Engineer: The target is a polymerase nucleotidyl transferase domain-containing protein from Meiothermus. The site spans several helices and adjoining loops, and the binder is a nanobody.

Target sequence: MTIRERILKQLDALSPAQLAELLDDLEARTRPPLNKEAVLALREPIRALAQRYGVERLWLFGSVVRGTAQAGSDVDFLAQFARAKLEDRLDFKEGLEALLGWPVEVVEVAHLHPEVQESIWAEAVEL

Starting binder: EVQLVESGGGVVQPGGSLRLSCVASRIIFSLHMFAWYRQTPGNQRDWLATINSRGNAWYADSVKGRFTVSRDNAKNTVYLQMNSLRPEDTALYYCRDIYLDYWGQGTLVTVSS

Co-folded model of the target and the binder:
Amino acid sequence: MTIRERILKQLDALSPAQLAELLDDLEARTRPPLNKEAVLALREPIRALAQRYGVERLWLFGSVVRGTAQAGSDVDFLAQFARAKLEDRLDFKEGLEALLGWPVEVVEVAHLHPEVQESIWAEAVEL
Amino acid sequence: EVQLVESGGGVVQPGGSLRLSCVASRIIFSLHMFAWYRQTPGNQRDWLATINSRGNAWYADSVKGRFTVSRDNAKNTVYLQMNSLRPEDTALYYCRDIYLDYWGQGTLVTVSS
């Protein structure tokens, strides 16, 4: 009997509540990693969030752009705020996390460390 | 092969309602994100709404409050409920899978008296 056949046979013994918990675990294990193309296909809702929170320009960078993102990787955005308030950056980050279903890091252009600017700008993709 | 099939389009009077369906096959539907677009001849496709895997939704300003996107994971189906329809909502309506960047063939909505 294959592993697959053993799993299917045991499903008959599970209650609806147990099946729901198992499905949650299975979906967590099989969820596709967020890639560059999927983020770009979400450009319209991302831009709507950016406009709401005063973001003038937005870029994607980091492991998602490089194609090296893994489970647990943040999705990294570089943002230029018209007039940055701490609340707007935090609300924008939270909005992006709700949309994408992944942890998000939002870096402000004005706070970009000089030592990493060249490497970040070399890979950045404007949204 | 992955397929997205839209349906539910038709002719409706101004102020009327329609519900569009998008049935997906050959994917793990519950893990995917979907969006609705519409297109008039000679124009680019306009984004209307996006629904993520958790069922949260985002809308273009032009349809917010009138359109509602939803999903039924048991039926592998995304819905677009369109209320208070106007003549300018006349268009070909498309469903899109975000991860696969795959589009359905569209369903036509005509709003006219």
């Amino acid at each position: 009997m294959t592993i697959r056949e053993r799993i299917l046979k045991q499903l008959d013994a599970l209650s609806p509540a147990q099946l729901a918990e198992l499905l949650d675990d299975l979906e967590a294990r099989t969820r596709p990693p967020l890639n560059k193309e999927a983020v770009l296909a979400l450009r319209e809702p991302i831009r709507a969030l950016a406009q709401r929170y005063g973001v003038e320009r937005l870029w994607l960078f980091g492991s998602v752009v490089r194609g090296t993102a893994q489970a647990g990787s943040d999705v990294d955005f570089l943002a230029q705020f018209a007039r940055a308030k701490l609340e707007d950056r935090l609300d924008f980050k939270e909005g992006l996390e709700a949309l994408l279903g992944w942890p998000v890091e939002v870096v402000e252009v004005a706070h970009l460390h000089p030592e990493v600017q060249e490497s970040i700008w070399a890979e950045a993709v404007e949204l | 092969e992955v397929q997205l099939v839209e349906s539910g389009g038709g002719v409706v009077q101004p102020g009327g309602s329609l519900r569009l369906s998008c049935v997906a096959s050959r994917i793990i539907f519950s893990l995917h994100m979907f969006a609705w677009y519409r297109q008039t001849p000679g124009n680019q496709r306009d984004w209307l709404a996006t629904i993520n895997s958790r069922g949260n939704a985002w809308y273009a300003d032009s349809v917010k409050g009138r359109f509602t996107v939803s999903r039924d994971n048991a039926k592998n189906t995304v819905y677009l409920q369109m209320n208070s329809l106007r003549p300018e909502d006349t268009a070909l309506y498309y469903c899109r899978d975000i991860y696969l960047d795959y589009w359905g063939q569209g369903t036509l909505v005509t709003v006219s008296s």

Analyst: Every structure and outcome here is a prediction, with no affinity measurements behind it. Numbering runs sequentially along each chain, without an antibody scheme. Initially, CDR1 lies against target E27, T30 and P32, CDR2 against P45, A98 and L99, and CDR3 against A38, A41 and L42.

Engineer: Binder S30, in CDR1, has no steady target contact. Is the S30R variant worse at binding than the starting design?

Analyst: No, they're predicted to be comparable. The arginine forms salt bridges with target D24 and E27, but binder contacts with target T30 and P32 are lost elsewhere, perhaps cancelling the gain. The starting design remains the parent, meaning the best so far.

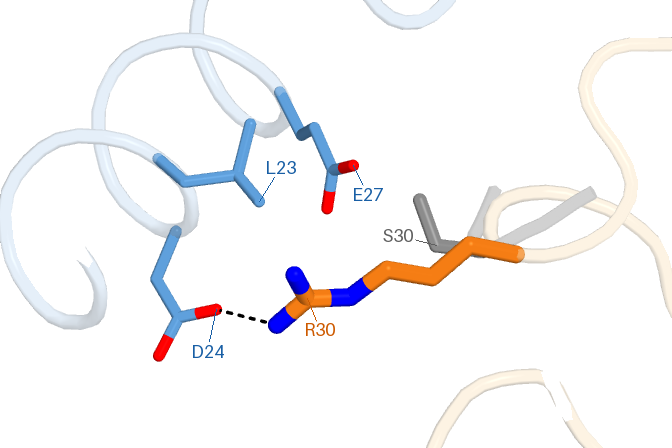
S30R beside target L23, D24 and E27, with the old side chain gray, the new one orange and target residues blue. Here and below, any dashes link polar atoms that lie close in one sampled model; the text goes by what most predictions agree on, which may be fewer bonds.

Engineer: Binder L31 rests on target E27, T30 and P32, N52 in CDR2 hydrogen-bonds to the target's A98 backbone, and R96 in CDR3 touches target A41. Does L31F+N52L+R96L improve complementarity?

Analyst: No, predicted binding worsens greatly, and no reliable pose emerges. Leucine cannot make asparagine's side-chain hydrogen bond, which may matter, but the mutations' effects can't be separated.

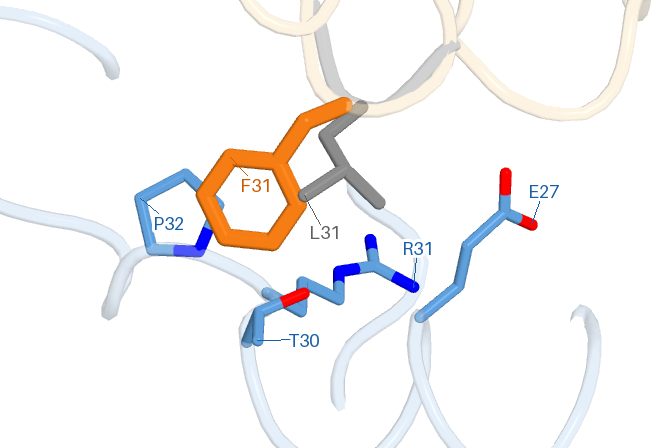
L31F, laid onto the parent's pose, beside target E27, T30, R31 and P32.

Engineer: In CDR2, W58 lies against target P45, A98 and L99. Does the binder bind better with W58F?

Analyst: Yes, it's predicted to bind better, and this becomes the parent. Phenylalanine keeps target A98 and L99 while giving up P45, and binder N56 gains a hydrogen bond to the A98 backbone. The smaller ring may let CDR2 settle against this nonpolar stretch of helix.

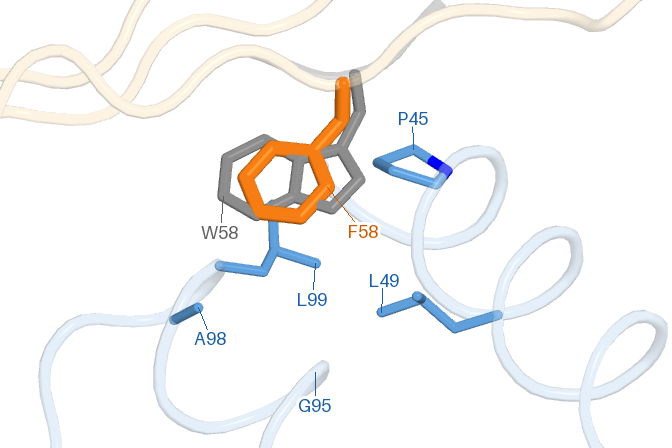
W58F with target P45, L49, G95, A98 and L99.

Engineer: Binder S30 now grazes target E27, while binder N52 bonds to the backbone of target A98 and L99, the residues under F58. Would you expect S30L+N52F+F58W to help engagement?

Analyst: No, it should hinder engagement severely, and no convincing pose appears. Besides undoing the favorable mutation at 58, it replaces a small hydrogen-bonding side chain with a bulky ring, a plausible further cost.

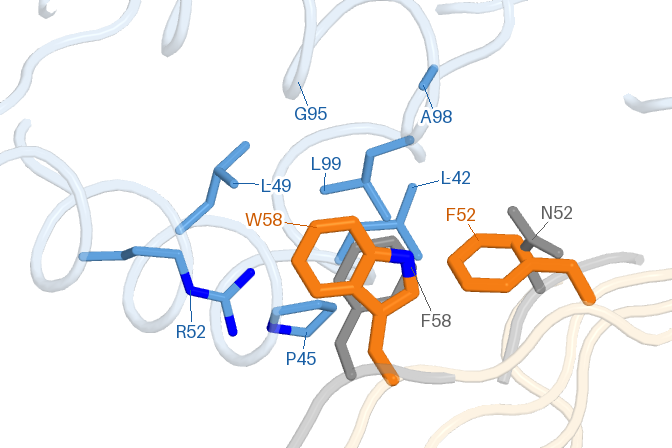
F58W and N52F near target P45, L49, A98 and L99.

Engineer: Binder R96 leans on target A41 and hydrogen-bonds to its backbone. In which direction, if any, does R96H move binding?

Analyst: Downward: predicted binding deteriorates. Histidine only brushes A41, probably being too short to replace arginine. The binder's framework Y37 also loses its hydrogen bond and packing with target E44, and binder I98 leaves target A38.

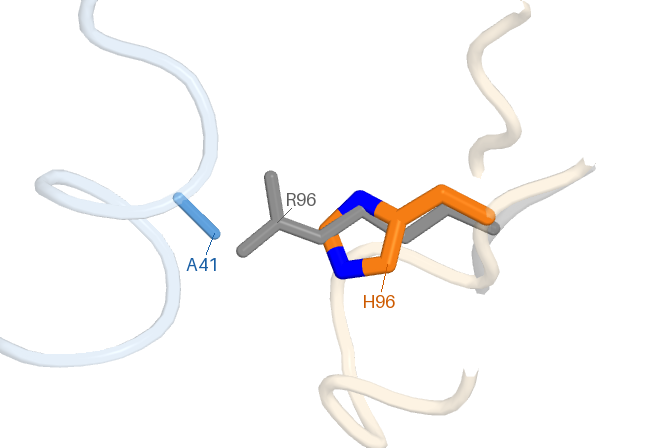
R96H beside target A41.

Engineer: Would N52F alone, replacing the binder asparagine that bonds to the backbone of target A98 and L99, leave it binding any differently?

Analyst: Yes, far more weakly in the prediction. The binder adopts another pose, with the ring against target F61, E105, V107, L112 and V116. The original site apparently needs a compact polar group here, and new contacts elsewhere need not mean a better design.

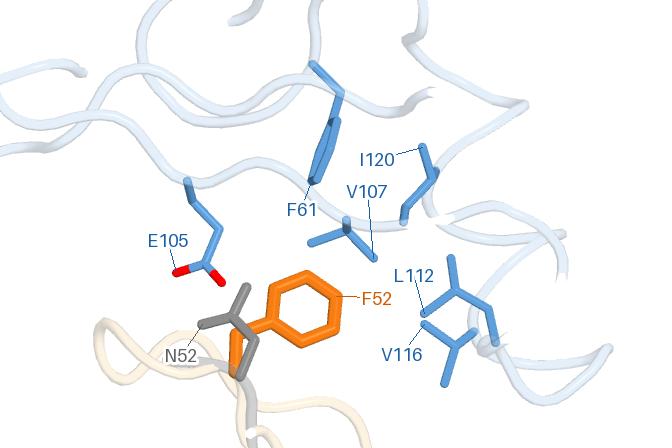
N52F, with the parent laid onto the variant's pose, among target F61, E105, V107, L112 and V116.

Engineer: Binder L31 touches target E27, T30, R31 and P32; F58 touches target A98 and L99; and Y99 in CDR3 touches target P32, L34 and A38. Is L31A+F58L+Y99F worse than the parent?

Analyst: Yes, it's predicted to be far worse. Alanine keeps only target R31, leucine shifts to target P45 and L49, and phenylalanine loses target L34. Binder Y37 also lets go of target E44. Each side chain shrinks, which may loosen the fit, though none can be singled out.

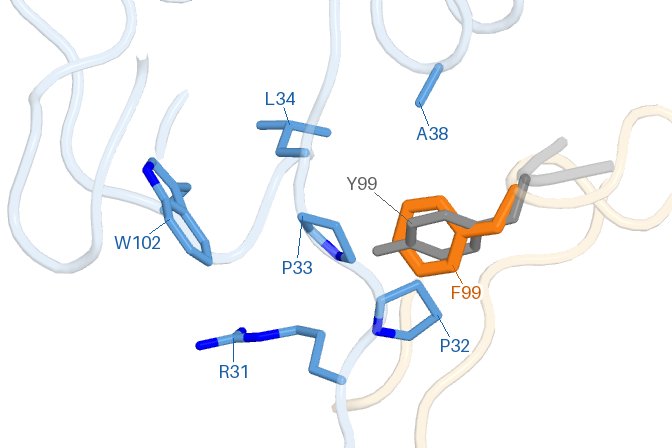
Y99F near target R31, P32, L34 and A38.

Engineer: M33 in CDR1 meets target L42 and L100, F58 covers target A98 and L99, and I98 in CDR3 meets target A38, A41 and L42. Does M33Y+F58Y+I98Y improve complementarity?

Analyst: No, computed binding worsens sharply. Without a dependable pose, contacts can't explain it, but bulky tyrosines with polar hydroxyls may fit this nonpolar surface poorly.

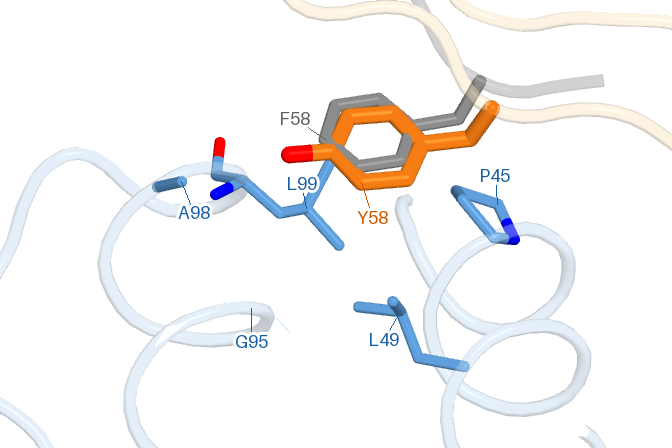
F58Y with target P45, L49, G95, A98 and L99.

Engineer: Does the binder bind better with F58V, which replaces the ring lying on target A98 and L99?

Analyst: No, it's predicted to bind worse. Valine touches target P45 instead, and binder L31 loses target P32, although binder W47 and T50 gain contacts. Like leucine earlier, valine seems to lack the reach to target A98 and L99 that phenylalanine and tryptophan have.

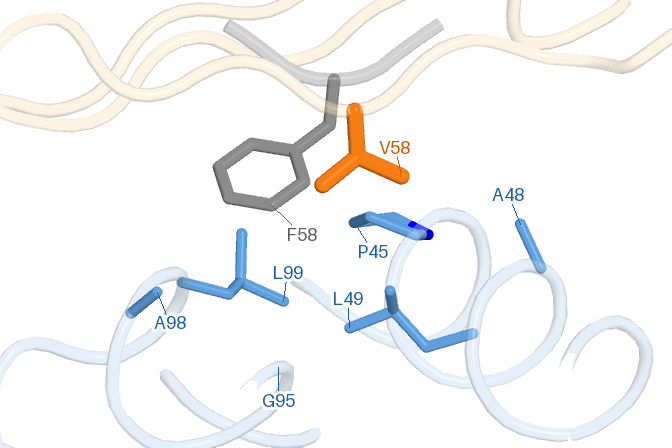
F58V near target P45, A48, A98 and L99.

Engineer: Binder L31 sits against target E27, T30, R31 and P32, where a helix runs into a loop. Would you expect L31W to help?

Analyst: Yes, it should help, and it joins W58F in the parent. Tryptophan keeps those contacts and hydrogen-bonds to the target's E27 backbone, so its broad ring and NH donor probably both suit this spot. Elsewhere, binder I28 reaches target E27, binder S53 bonds to target R31, and binder R54 bonds to the target's G101 backbone.

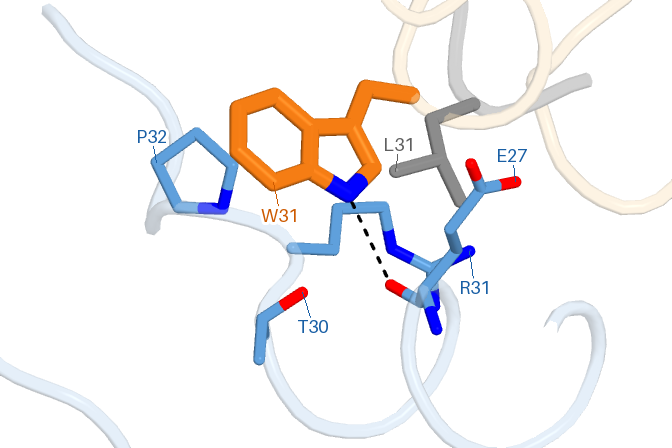
L31W against target E27, T30, R31 and P32.

Engineer: That R54, in CDR2, also lies near the like-charged target R31. Binder Y99 touches target L34 and A38, while D101 in CDR3 has no lasting contact. Which way, if any, does R54G+Y99R+D101V move binding?

Analyst: Upward: predicted binding improves, and all three enter the parent. Glycine makes no steady contact, arginine hydrogen-bonds to the backbone of target P32 and P33, and valine rests on target E37 and A41. These new contacts and relief of repulsion at 54 could all contribute, although binder R99 is itself near target R31. No single mutation can take the credit.

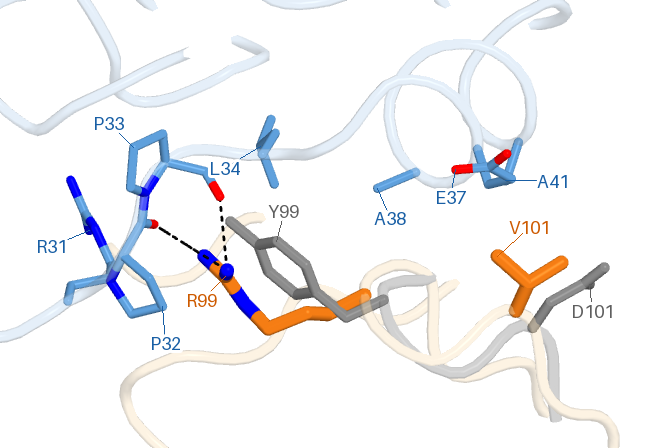
Y99R and D101V with target R31, P32, P33, E37 and A41.

Engineer: Binder W31 covers target E27, T30, R31 and P32; M33 now touches target L34, L42 and L99; and S53 in CDR2 bonds to target R31. Would W31L+M33T+S53T bind any differently?

Analyst: Yes, much more weakly by prediction, with no trustworthy pose. It surrenders the tryptophan's earlier gain, and the short, polar threonine at 33 may serve the target's leucines poorly, but each mutation's share is unknown.

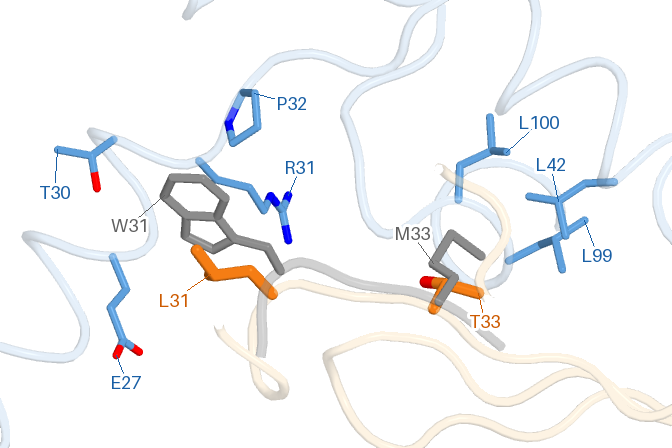
W31L and M33T near target E27, P32, L42, L99 and L100.

Engineer: Is S53D, replacing the binder serine that hydrogen-bonds to target R31, worse at binding than the parent?

Analyst: No, they're comparable in the prediction, so serine stays. Aspartate lies against target R31 and forms a salt bridge with it. The cost of stripping water from the charges may offset their attraction.

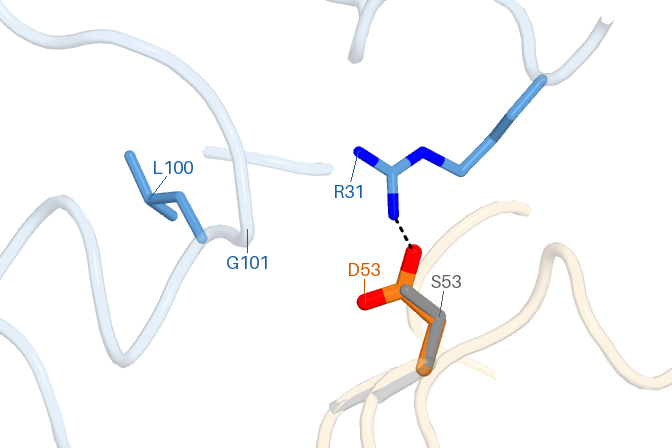
S53D beside target R31, L100 and G101.

Engineer: Binder S30 now hydrogen-bonds to target E27, S53 to target R31, and R99 to the backbone of target P32 and P33. Does S30R+S53Q+R99G improve complementarity?

Analyst: No, modelled binding worsens greatly. Arginine again pairs with target D24 and E27, but glutamine only skims target R31 and L100, and glycine hardly reaches target A38. Since S30R alone is about neutral in the starting design, the lost hydrogen bonds at 53 and 99 are likelier causes.

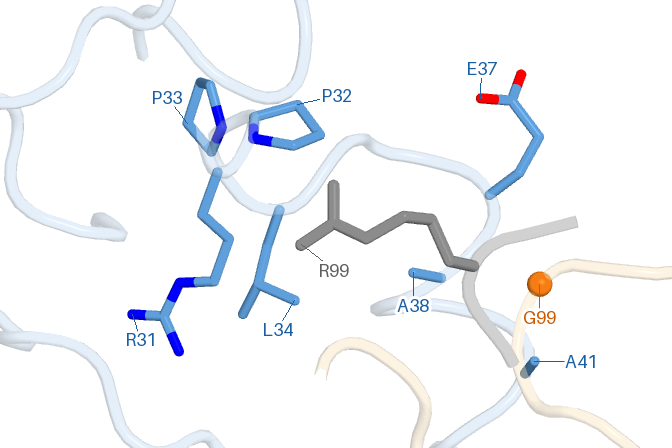
R99G near target R31, P32, P33 and A38.

Engineer: N56, in CDR2, makes only glancing contact with target A98. Does the binder bind better with N56R?

Analyst: No, predicted binding is about the same, and the parent stands. Arginine settles against A98, but binder N52 loses its bond to the target's L99 backbone, possibly an even trade.

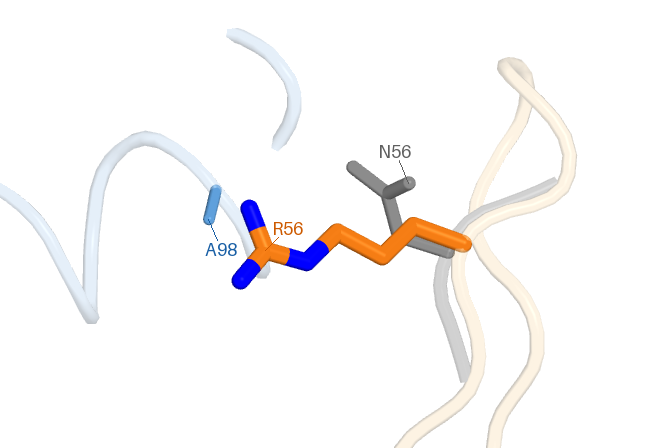
N56R beside target A98.

Engineer: I28 in CDR1 touches target E27, binder R96 touches target A41, and binder R99 bonds to the backbone of target P32 and P33. Would you expect I28G+R96D+R99K to help?

Analyst: No, it should hinder engagement badly, and no credible pose results. Glycine removes a packing side chain, aspartate brings negative charge toward a helix bearing target E37 and E44, and lysine is a less versatile hydrogen-bond donor than arginine. Any of these might contribute.

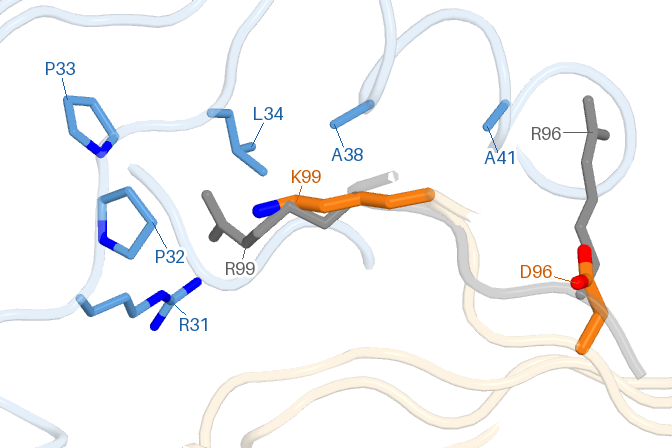
R99K and R96D near target P32, P33, A38 and A41.

Engineer: Which design is best overall?

Analyst: The one carrying L31W+R54G+W58F+Y99R+D101V. It is predicted to bind far better than the start, with a confidently modelled interface.

Final binder: EVQLVESGGGVVQPGGSLRLSCVASRIIFSWHMFAWYRQTPGNQRDWLATINSGGNAFYADSVKGRFTVSRDNAKNTVYLQMNSLRPEDTALYYCRDIRLVYWGQGTLVTVSS

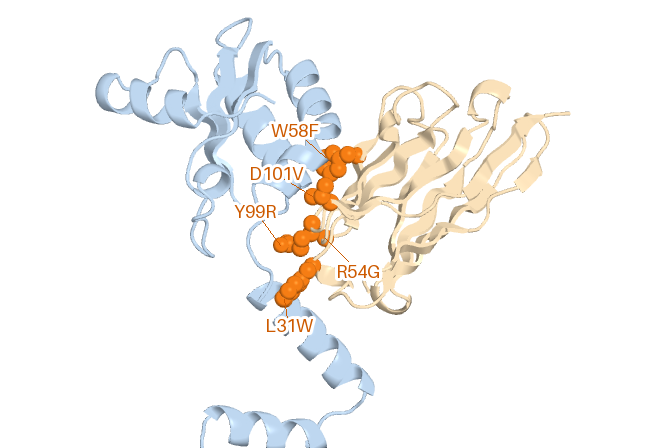
The whole final complex, with the target pale blue, the binder pale orange and side chains that differ from the start as orange spheres.

Engineer: What does this target want from a binder?

Analyst: The predictions favor aromatic rings sized to their sites: tryptophan at binder 31, over target E27 and T30 to P32, and phenylalanine at binder 58, over target A98 and L99. They also favor keeping a compact hydrogen bonder, N52, against the backbone of target A98 and L99, and the long R96 against target A41. Single mutations support each of these choices.

With support only from combined mutations, they favor nonpolar binder M33, I98 and V101 against the target's alanines and leucines, glycine at 54, and binder R99 reaching the backbone of target P32 and P33. Framework Y37 and W47 contact target E44, though neither is varied.

The predictions argue against a bulky ring at binder 52, a short aliphatic side chain at 58, shortening 96, or placing tyrosines at 33, 58 and 98 together. Added salt bridges from 30 or 53 bring no clear predicted gain, so close packing and hydrogen bonds to the target's backbone appear to matter more.